# Exploring a minibinder's interface with an archaeal acylphosphatase

A tyrosine ends the chain of the target, an acylphosphatase from a Candidatus Woesearchaeota archaeon. It lies in a site that mixes aromatic rings with basic side chains, faced here by a 93-residue helical minibinder. Every structure and outcome below is a computer prediction, and no binding was measured.

Target sequence: MITAQIIINGLVQGVSFRYYTKKTALSLGLTGFVKNLKDGSVEIVVRGNKDNINKLINWCKKGSEQAKVENVKIKEINLIEKFNLFEIRY

Starting binder: DEEEDDDEERRELRALLRKIFREMVREYFRLRAEVAAMRARGEGDSEEEAFEAQQKKDFAGDIILEIAEVFSEGASVRKLRRAYREIMRKLNR

The two are predicted to dock like this:
């Protein structure tokens, strides 16, 4: 059980990226959140099984149909916050 | 024996969701125009206000997408009921 921060850069806002991130994360049994950042990137904080987090990361490299993912940065983090589900934050 | 009641509830739920959909579409485009206007002015405080308005626009857009997906799936009365309940919770209604 680990927690990771994933930052996605590119044409990733306004292209349903967060919606499909949520669908994918829920299907993998992951908890956490996805949100748009002010600089145009998308942030994911995700907790769960490492193999399933890696599956989410692999999906993020492709993204939603309309997205153009240019860069994916991953950092394992320590976070005390507990997540009940996977949600879109604002 | 329950088929007629399910069809009526399905129609009611779709009507309620369609009303929310139209409301969110109006809100989305109003906020989109507001954000563009704020950023065209180029003031520092206006960028913070523009980001706040953008988050409200994004919220409206997320509700729009959720409703569109439920409609495109040919959703059962159970899926419509669940979607409506979740959306109303997000709208604090």
């Amino acid at each position: 059980m680990i927690t990771a921060q994933i930052i996605i850069n590119g044409l990733v806002q306004g292209v349903s990226f967060r919606y499909y991130t949520k669908k994918t994360a829920l299907s993998l049994g992951l908890t956490g959140f996805v949100k748009n950042l002010k600089d145009g990137s998308v942030e994911i904080v995700v907790r769960g099984n490492k193999d399933n987090i890696n599956k989410l990361i692999n999906w993020c490299k492709k993204g939603s149909e309309q997205a153009k993912v240019e860069n994916v940065k991953i950092k394992e983090i320590n976070l005390i916050e507990k997540f009940n589900l996977f949600e879109i934050r604002y | 024996d329950e088929e007629e009641d399910d069809d009526e509830e399905r129609r009611e739920l779709r009507a309620l969701l369609r009303k929310i959909f139209r409301e969110m579409v109006r809100e989305y485009f109003r906020l989109r125009a507001e954000v563009a206007a704020m950023r065209a002015r180029g003031e520092g405080d206006s960028e913070e206000e523009a980001f706040e308005a953008q988050q409200k626009k994004d919220f409206a857009g997320d509700i729009i997408l959720e409703i569109a997906e439920v409609f495109s799936e040919g959703a059962s009365v159970r899926k419509l009921r669940r979607a409506y309940r979740e959306i109303m919770r997000k709208l604090n209604r």

The binder's second helix supplies most of the initial interface. Its Glu48 and Asp62 form salt bridges with target Lys38 and Arg18, while its Phe51, Phe59 and Leu65 rest against target Leu37, Tyr90 and Tyr19, respectively. Each design alters the binder and is compared with the reference, the best design so far.

## Design 1: E4D+Q55E

E4D+Q55E gives a large predicted loss. Binder Gln55 hydrogen-bonds to the backbone of target Tyr90, whereas Glu4, in the first helix, has no lasting contact. The variant cannot be placed reliably, and neither substitution can be singled out.

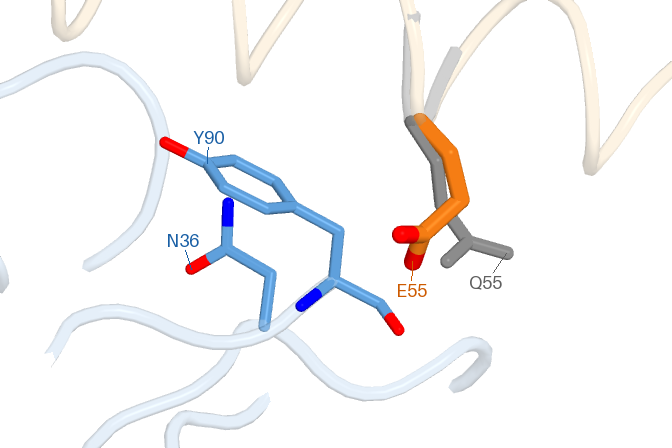
Q55E overlaid on the reference pose near Asn36 and Tyr90, with the old side chain gray, the new one orange and target residues blue. Here and below, any dashes link polar atoms that lie close in one sampled model; only those that persist from model to model count as bonds in the text.

## Design 2: K56R+F59Q

This pair is predicted to be damaging. Binder Lys56 has no steady partner, but Phe59 lies against target Tyr90. Replacing that ring with a polar amide may explain why no dependable pose emerges.

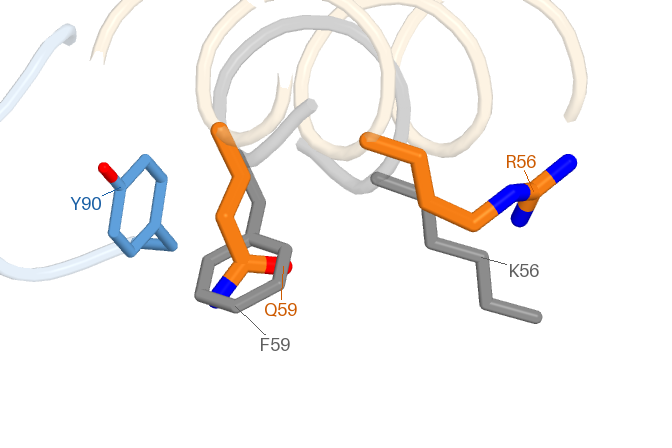
F59Q and K56R, shown with target Tyr90.

## Design 3: D58Y+F59W

D58Y+F59W is predicted to be severely damaging, leaving the binding mode uncertain. Binder Asp58 hydrogen-bonds to target Asn36, next to the Phe59 contact with target Tyr90. Both side chains grow, so either could crowd the interface.

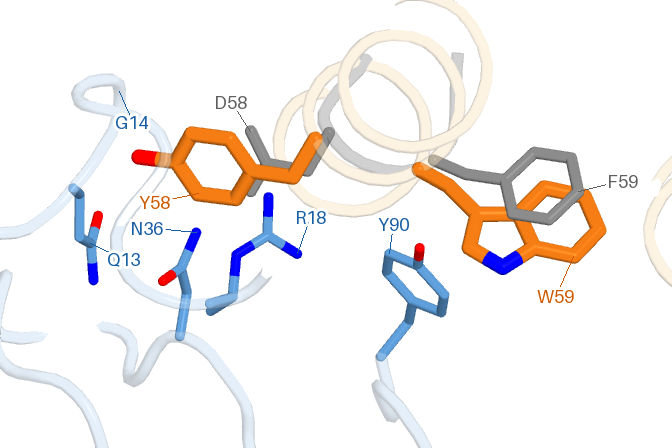
D58Y and F59W overlaid on the reference pose near target Arg18, Asn36 and Tyr90.

## Design 4: F51E+D62N

The predicted loss is large, with no convincing pose. Binder Phe51 gives up the ring that covers target Leu37 and Lys38. Binder Asp62, which also hydrogen-bonds to target Tyr90, gives up the charge that pairs with target Arg18.

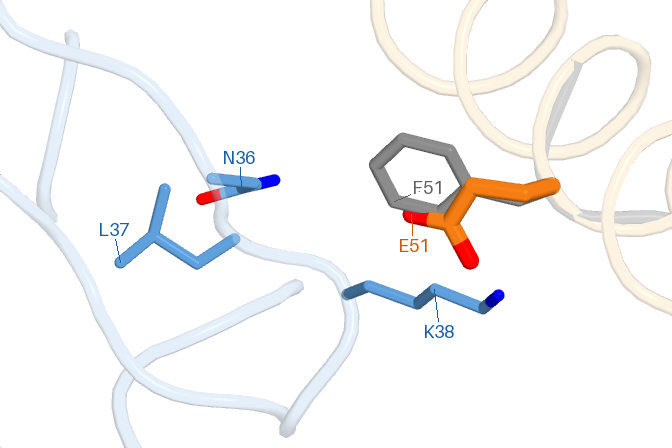
F51E overlaid on the reference pose beside target Asn36, Leu37 and Lys38.

## Design 5: E48D+K90M

E48D+K90M is predicted to be advantageous and becomes the reference. The shorter binder Asp48 keeps the salt bridge to target Lys38. In the third helix, binder Lys90 sat near the like charge of target Lys22; neutral methionine only grazes it and target Tyr90. Less repulsion may help, though the substitutions are not tested separately. Binder Glu66 also settles against target Tyr19.

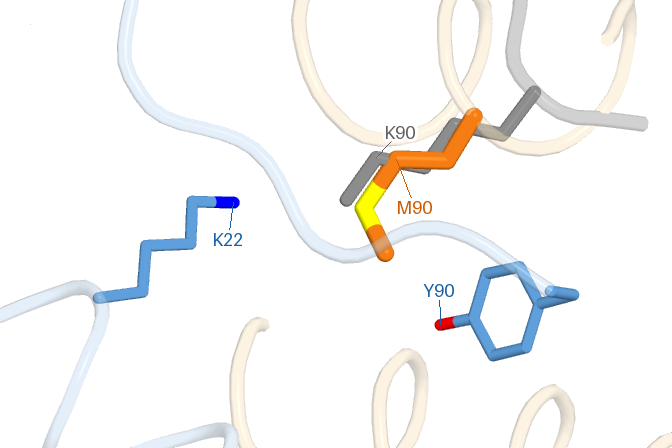
K90M beside target Lys22 and Tyr90.

## Design 6: D58N

D58N alone brings a large predicted loss. In the reference, binder Asp58 both hydrogen-bonds to target Asn36 and pairs with target Arg18. Asparagine is similar in size but neutral, so the lack of a reliable pose suggests that the charge matters.

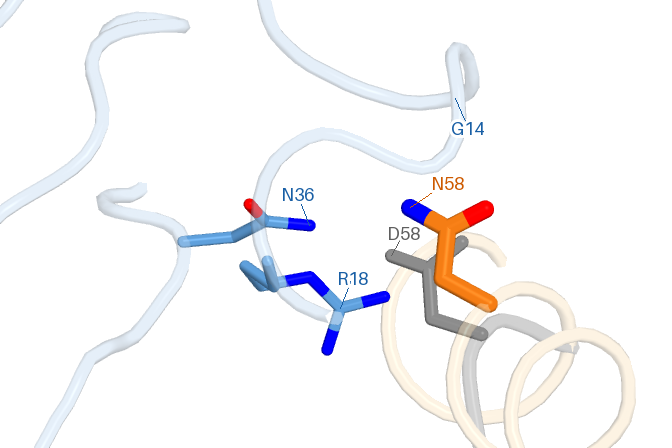
D58N overlaid on the reference pose near target Gly14, Arg18 and Asn36.

## Design 7: L65F+E69W

These substitutions are predicted to be damaging. Both new rings lie against target Tyr19, as their predecessors did. However, binder Gln54, Asp62 and Glu66 lose contacts with target Gln13, Ile88 and Tyr19, respectively, perhaps because the added bulk shifts the helix.

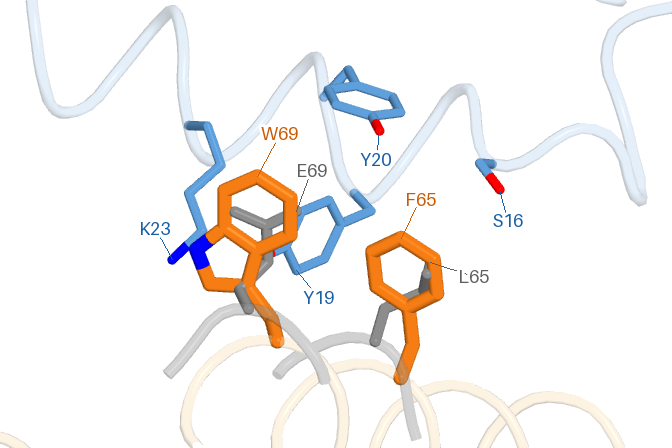
L65F and E69W near target Ser16, Tyr19, Tyr20 and Lys23.

## Design 8: E69D

Shortening binder Glu69 leads to a predicted loss. Aspartate hydrogen-bonds to target Tyr19 instead of packing against it, and binder Gln54 loses its bond to target Gln13. The longer side chain seems to fit better.

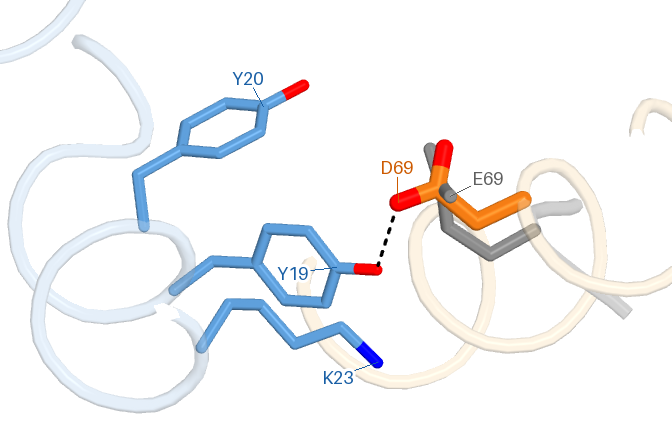
E69D near target Tyr19, Tyr20 and Lys23.

## Design 9: D48L

D48L is predicted to be highly damaging, and the pose becomes unreliable. Leucine cannot replace the salt bridge from binder Asp48 to target Lys38. Since glutamate also forms that bridge, an acid is probably what this position needs.

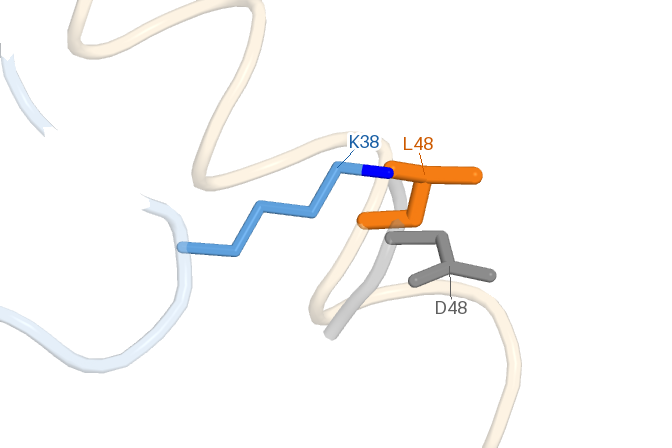
D48L with target Lys38.

## Design 10: F51Q+F59L

A large predicted loss follows F51Q+F59L. The binder loses the rings that meet target Leu37, Lys38 and Tyr90, and finds no clear binding mode. The smaller replacements may cover too little surface.

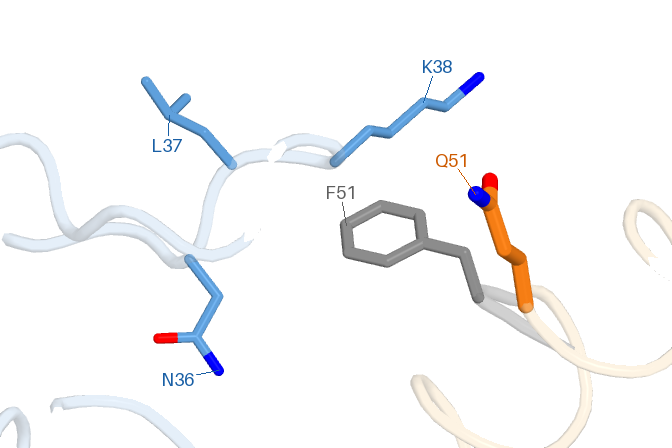
F51Q with target Asn36, Leu37 and Lys38.

## Design 11: L65Y+E69K

L65Y+E69K is predicted to be strongly damaging. Binder Tyr65 spreads across target Ser16, Tyr19 and Tyr20, hydrogen-bonding to the last, and binder Lys69 still touches Tyr19. Yet the contacts with target Gln13 and Ile88 disappear. Extra bulk, or positive charge near target Lys23, could be responsible.

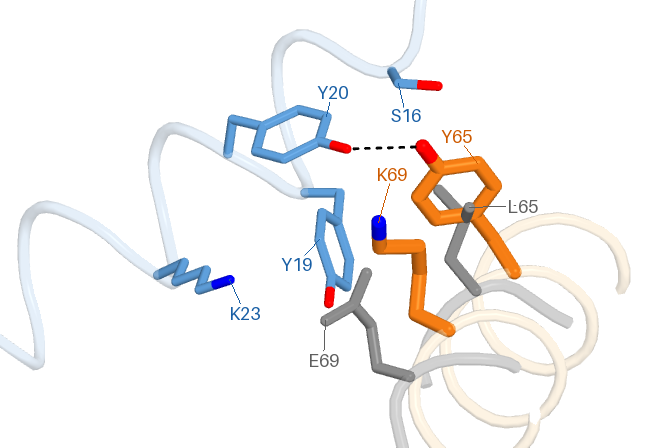
L65Y and E69K near target Ser16, Tyr19, Tyr20 and Lys23.

## Design 12: L65G+E86L

The pair causes a large predicted loss, with no trustworthy pose. Glycine removes the binder side chain resting on target Tyr19 and may loosen the helix. Leucine cannot maintain the salt bridge from binder Glu86 to target Lys22.

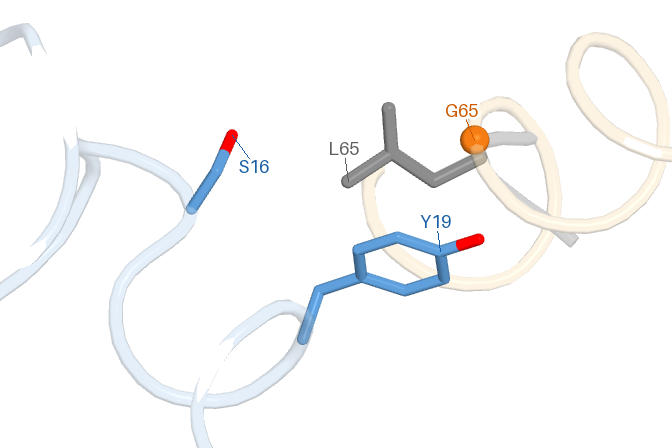
L65G overlaid on the reference pose beside target Ser16 and Tyr19.

## Design 13: D45V+F59W

D45V+F59W yields a predicted gain and is carried forward. Binder position 45, in a loop, has no steady target contact before or after. Binder Trp59 keeps the contact with target Tyr90, plausibly benefiting from its broader ring, and binder Arg89 now touches target Leu85. Neither substitution is isolated, but tryptophan can evidently fit, which casts suspicion on D58Y in design 3.

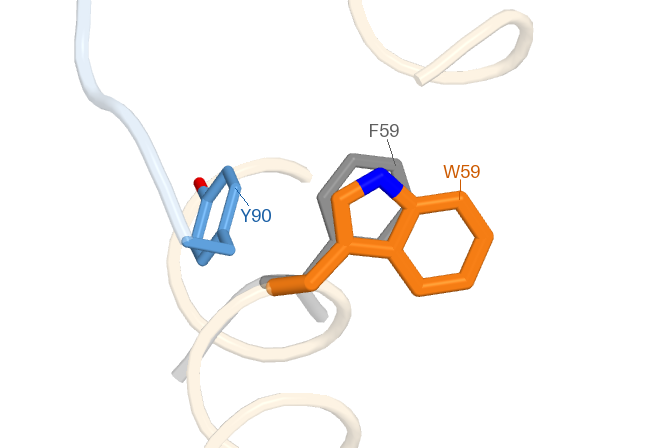
F59W against target Tyr90.

## Design 14: E66P+R93K

E66P+R93K is predicted to be tolerated, and the reference stays. Binder Pro66 still touches target Tyr19 but lacks glutamate's salt bridges to target Lys22 and Lys23. Binder Glu69 may compensate by pairing with Lys23 and hydrogen-bonding to Tyr19. Neither residue at binder position 93 holds a steady contact here.

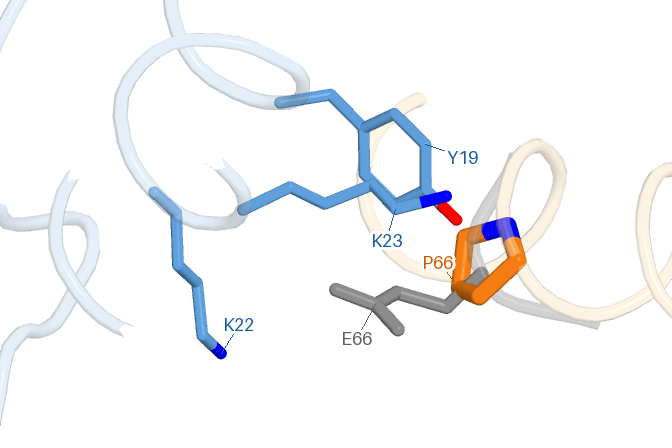
E66P near target Tyr19, Lys22 and Lys23.

## Design 15: Q55E

On its own, Q55E produces a large predicted gain and becomes the reference. Binder Gln55 rested against target Tyr90; glutamate instead pairs with target Arg18 and hydrogen-bonds to target Asn36. Binder Asp58 also engages Arg18 as Asp62 releases it, and binder Phe51 extends onto Asn36.

Acid beside this arginine appears favorable here. The same substitution accompanied a large loss in design 1, so either E4D or the intervening changes presumably make the difference.

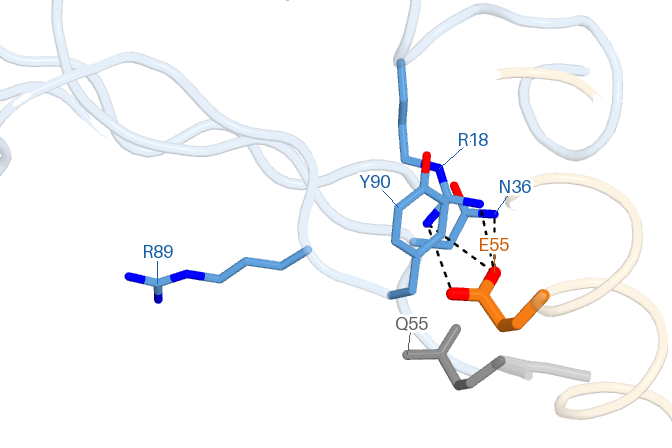
Q55E among target Arg18, Asn36, Arg89 and Tyr90.

## Design 16: Q54R+E86A

The prediction is essentially unchanged, so this pair is tolerated but not kept. Binder position 54 loses a glancing contact with target Gly14, and binder Ala86 abandons the salt bridge to target Lys22. That bridge looks dispensable, pointing toward L65G as the likelier problem in design 12.

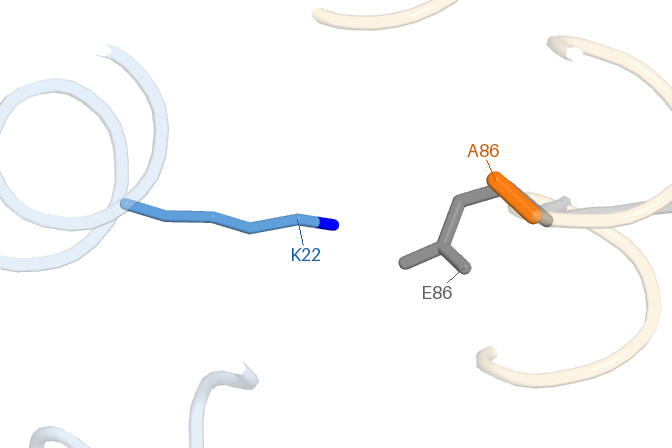
E86A with target Lys22.

## Design 17: E55D+L65Y

E55D+L65Y is predicted to be very damaging. Binder Asp55 retains target Arg18 and Asn36 as partners. Binder Tyr65 reaches target Ser16 but loses the backbone hydrogen bond Leu65 made to target Tyr19. Binder Asp58 releases Arg18, while Asp62 regains it and stops packing against target Tyr90. Either the shorter acid or the larger ring could drive this rearrangement.

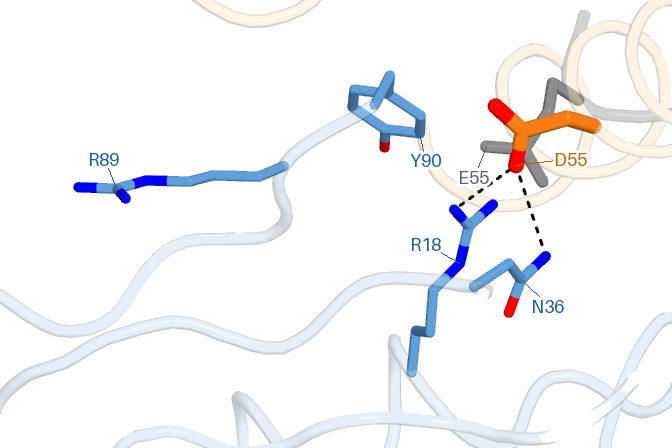
E55D among target Arg18, Asn36, Arg89 and Tyr90.

## Design 18: F51I

F51I results in a large predicted loss, and the binder cannot be placed with confidence. Its Phe51 spans target Asn36, Leu37 and Lys38. Isoleucine is also hydrophobic, so a broad, flat ring seems to matter beyond hydrophobicity alone.

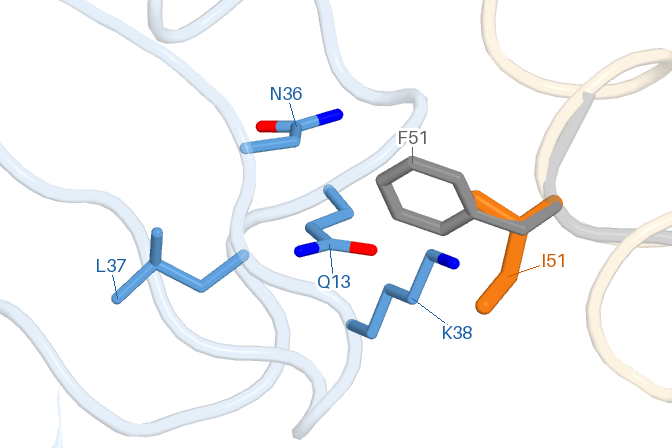
F51I overlaid on the reference pose near target Gln13, Asn36, Leu37 and Lys38.

## What this target wants from a binder

Design 15 is the best overall, carrying D45V+E48D+Q55E+F59W+K90M. It represents a large predicted gain over the start, with a confidently modelled interface.

Its sequence: DEEEDDDEERRELRALLRKIFREMVREYFRLRAEVAAMRARGEGVSEDEAFEAQEKKDWAGDIILEIAEVFSEGASVRKLRRAYREIMRMLNR

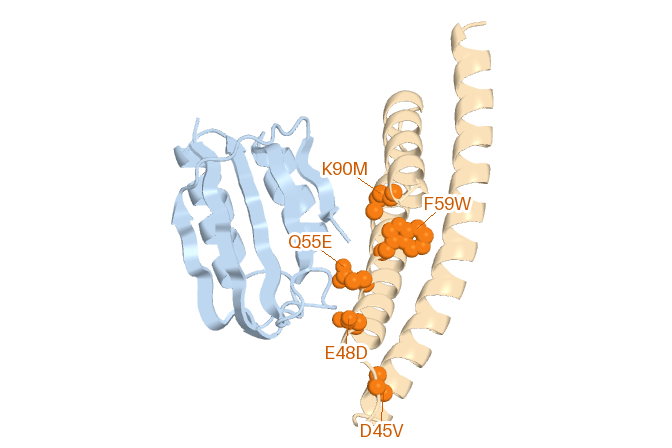
The final complex, with the target pale blue, the binder pale orange and side chains that differ from the start as orange spheres.

The predictions favor acids facing the target's basic residues: binder Asp48 at target Lys38, and binder Glu55 and Asp58 at target Arg18, with Glu55 also bonding to Asn36. Binder Glu69 suits target Tyr19 and Lys23, and a neutral binder position 90 may ease repulsion from target Lys22. The salt bridges of binder Glu66 and Glu86 appear more expendable.

They also favor well-fitted packing: binder Phe51 across target Asn36, Leu37 and Lys38, binder Trp59 and Asp62 against target Tyr90, and binder Leu65 against target Tyr19.

They argue against neutralizing binder positions 48 or 58, shortening Glu69, or removing the ring at 51. Designs with a nonaromatic residue at 59, or with glycine or an aromatic residue at 65, also fare worse, although each of those carries another substitution.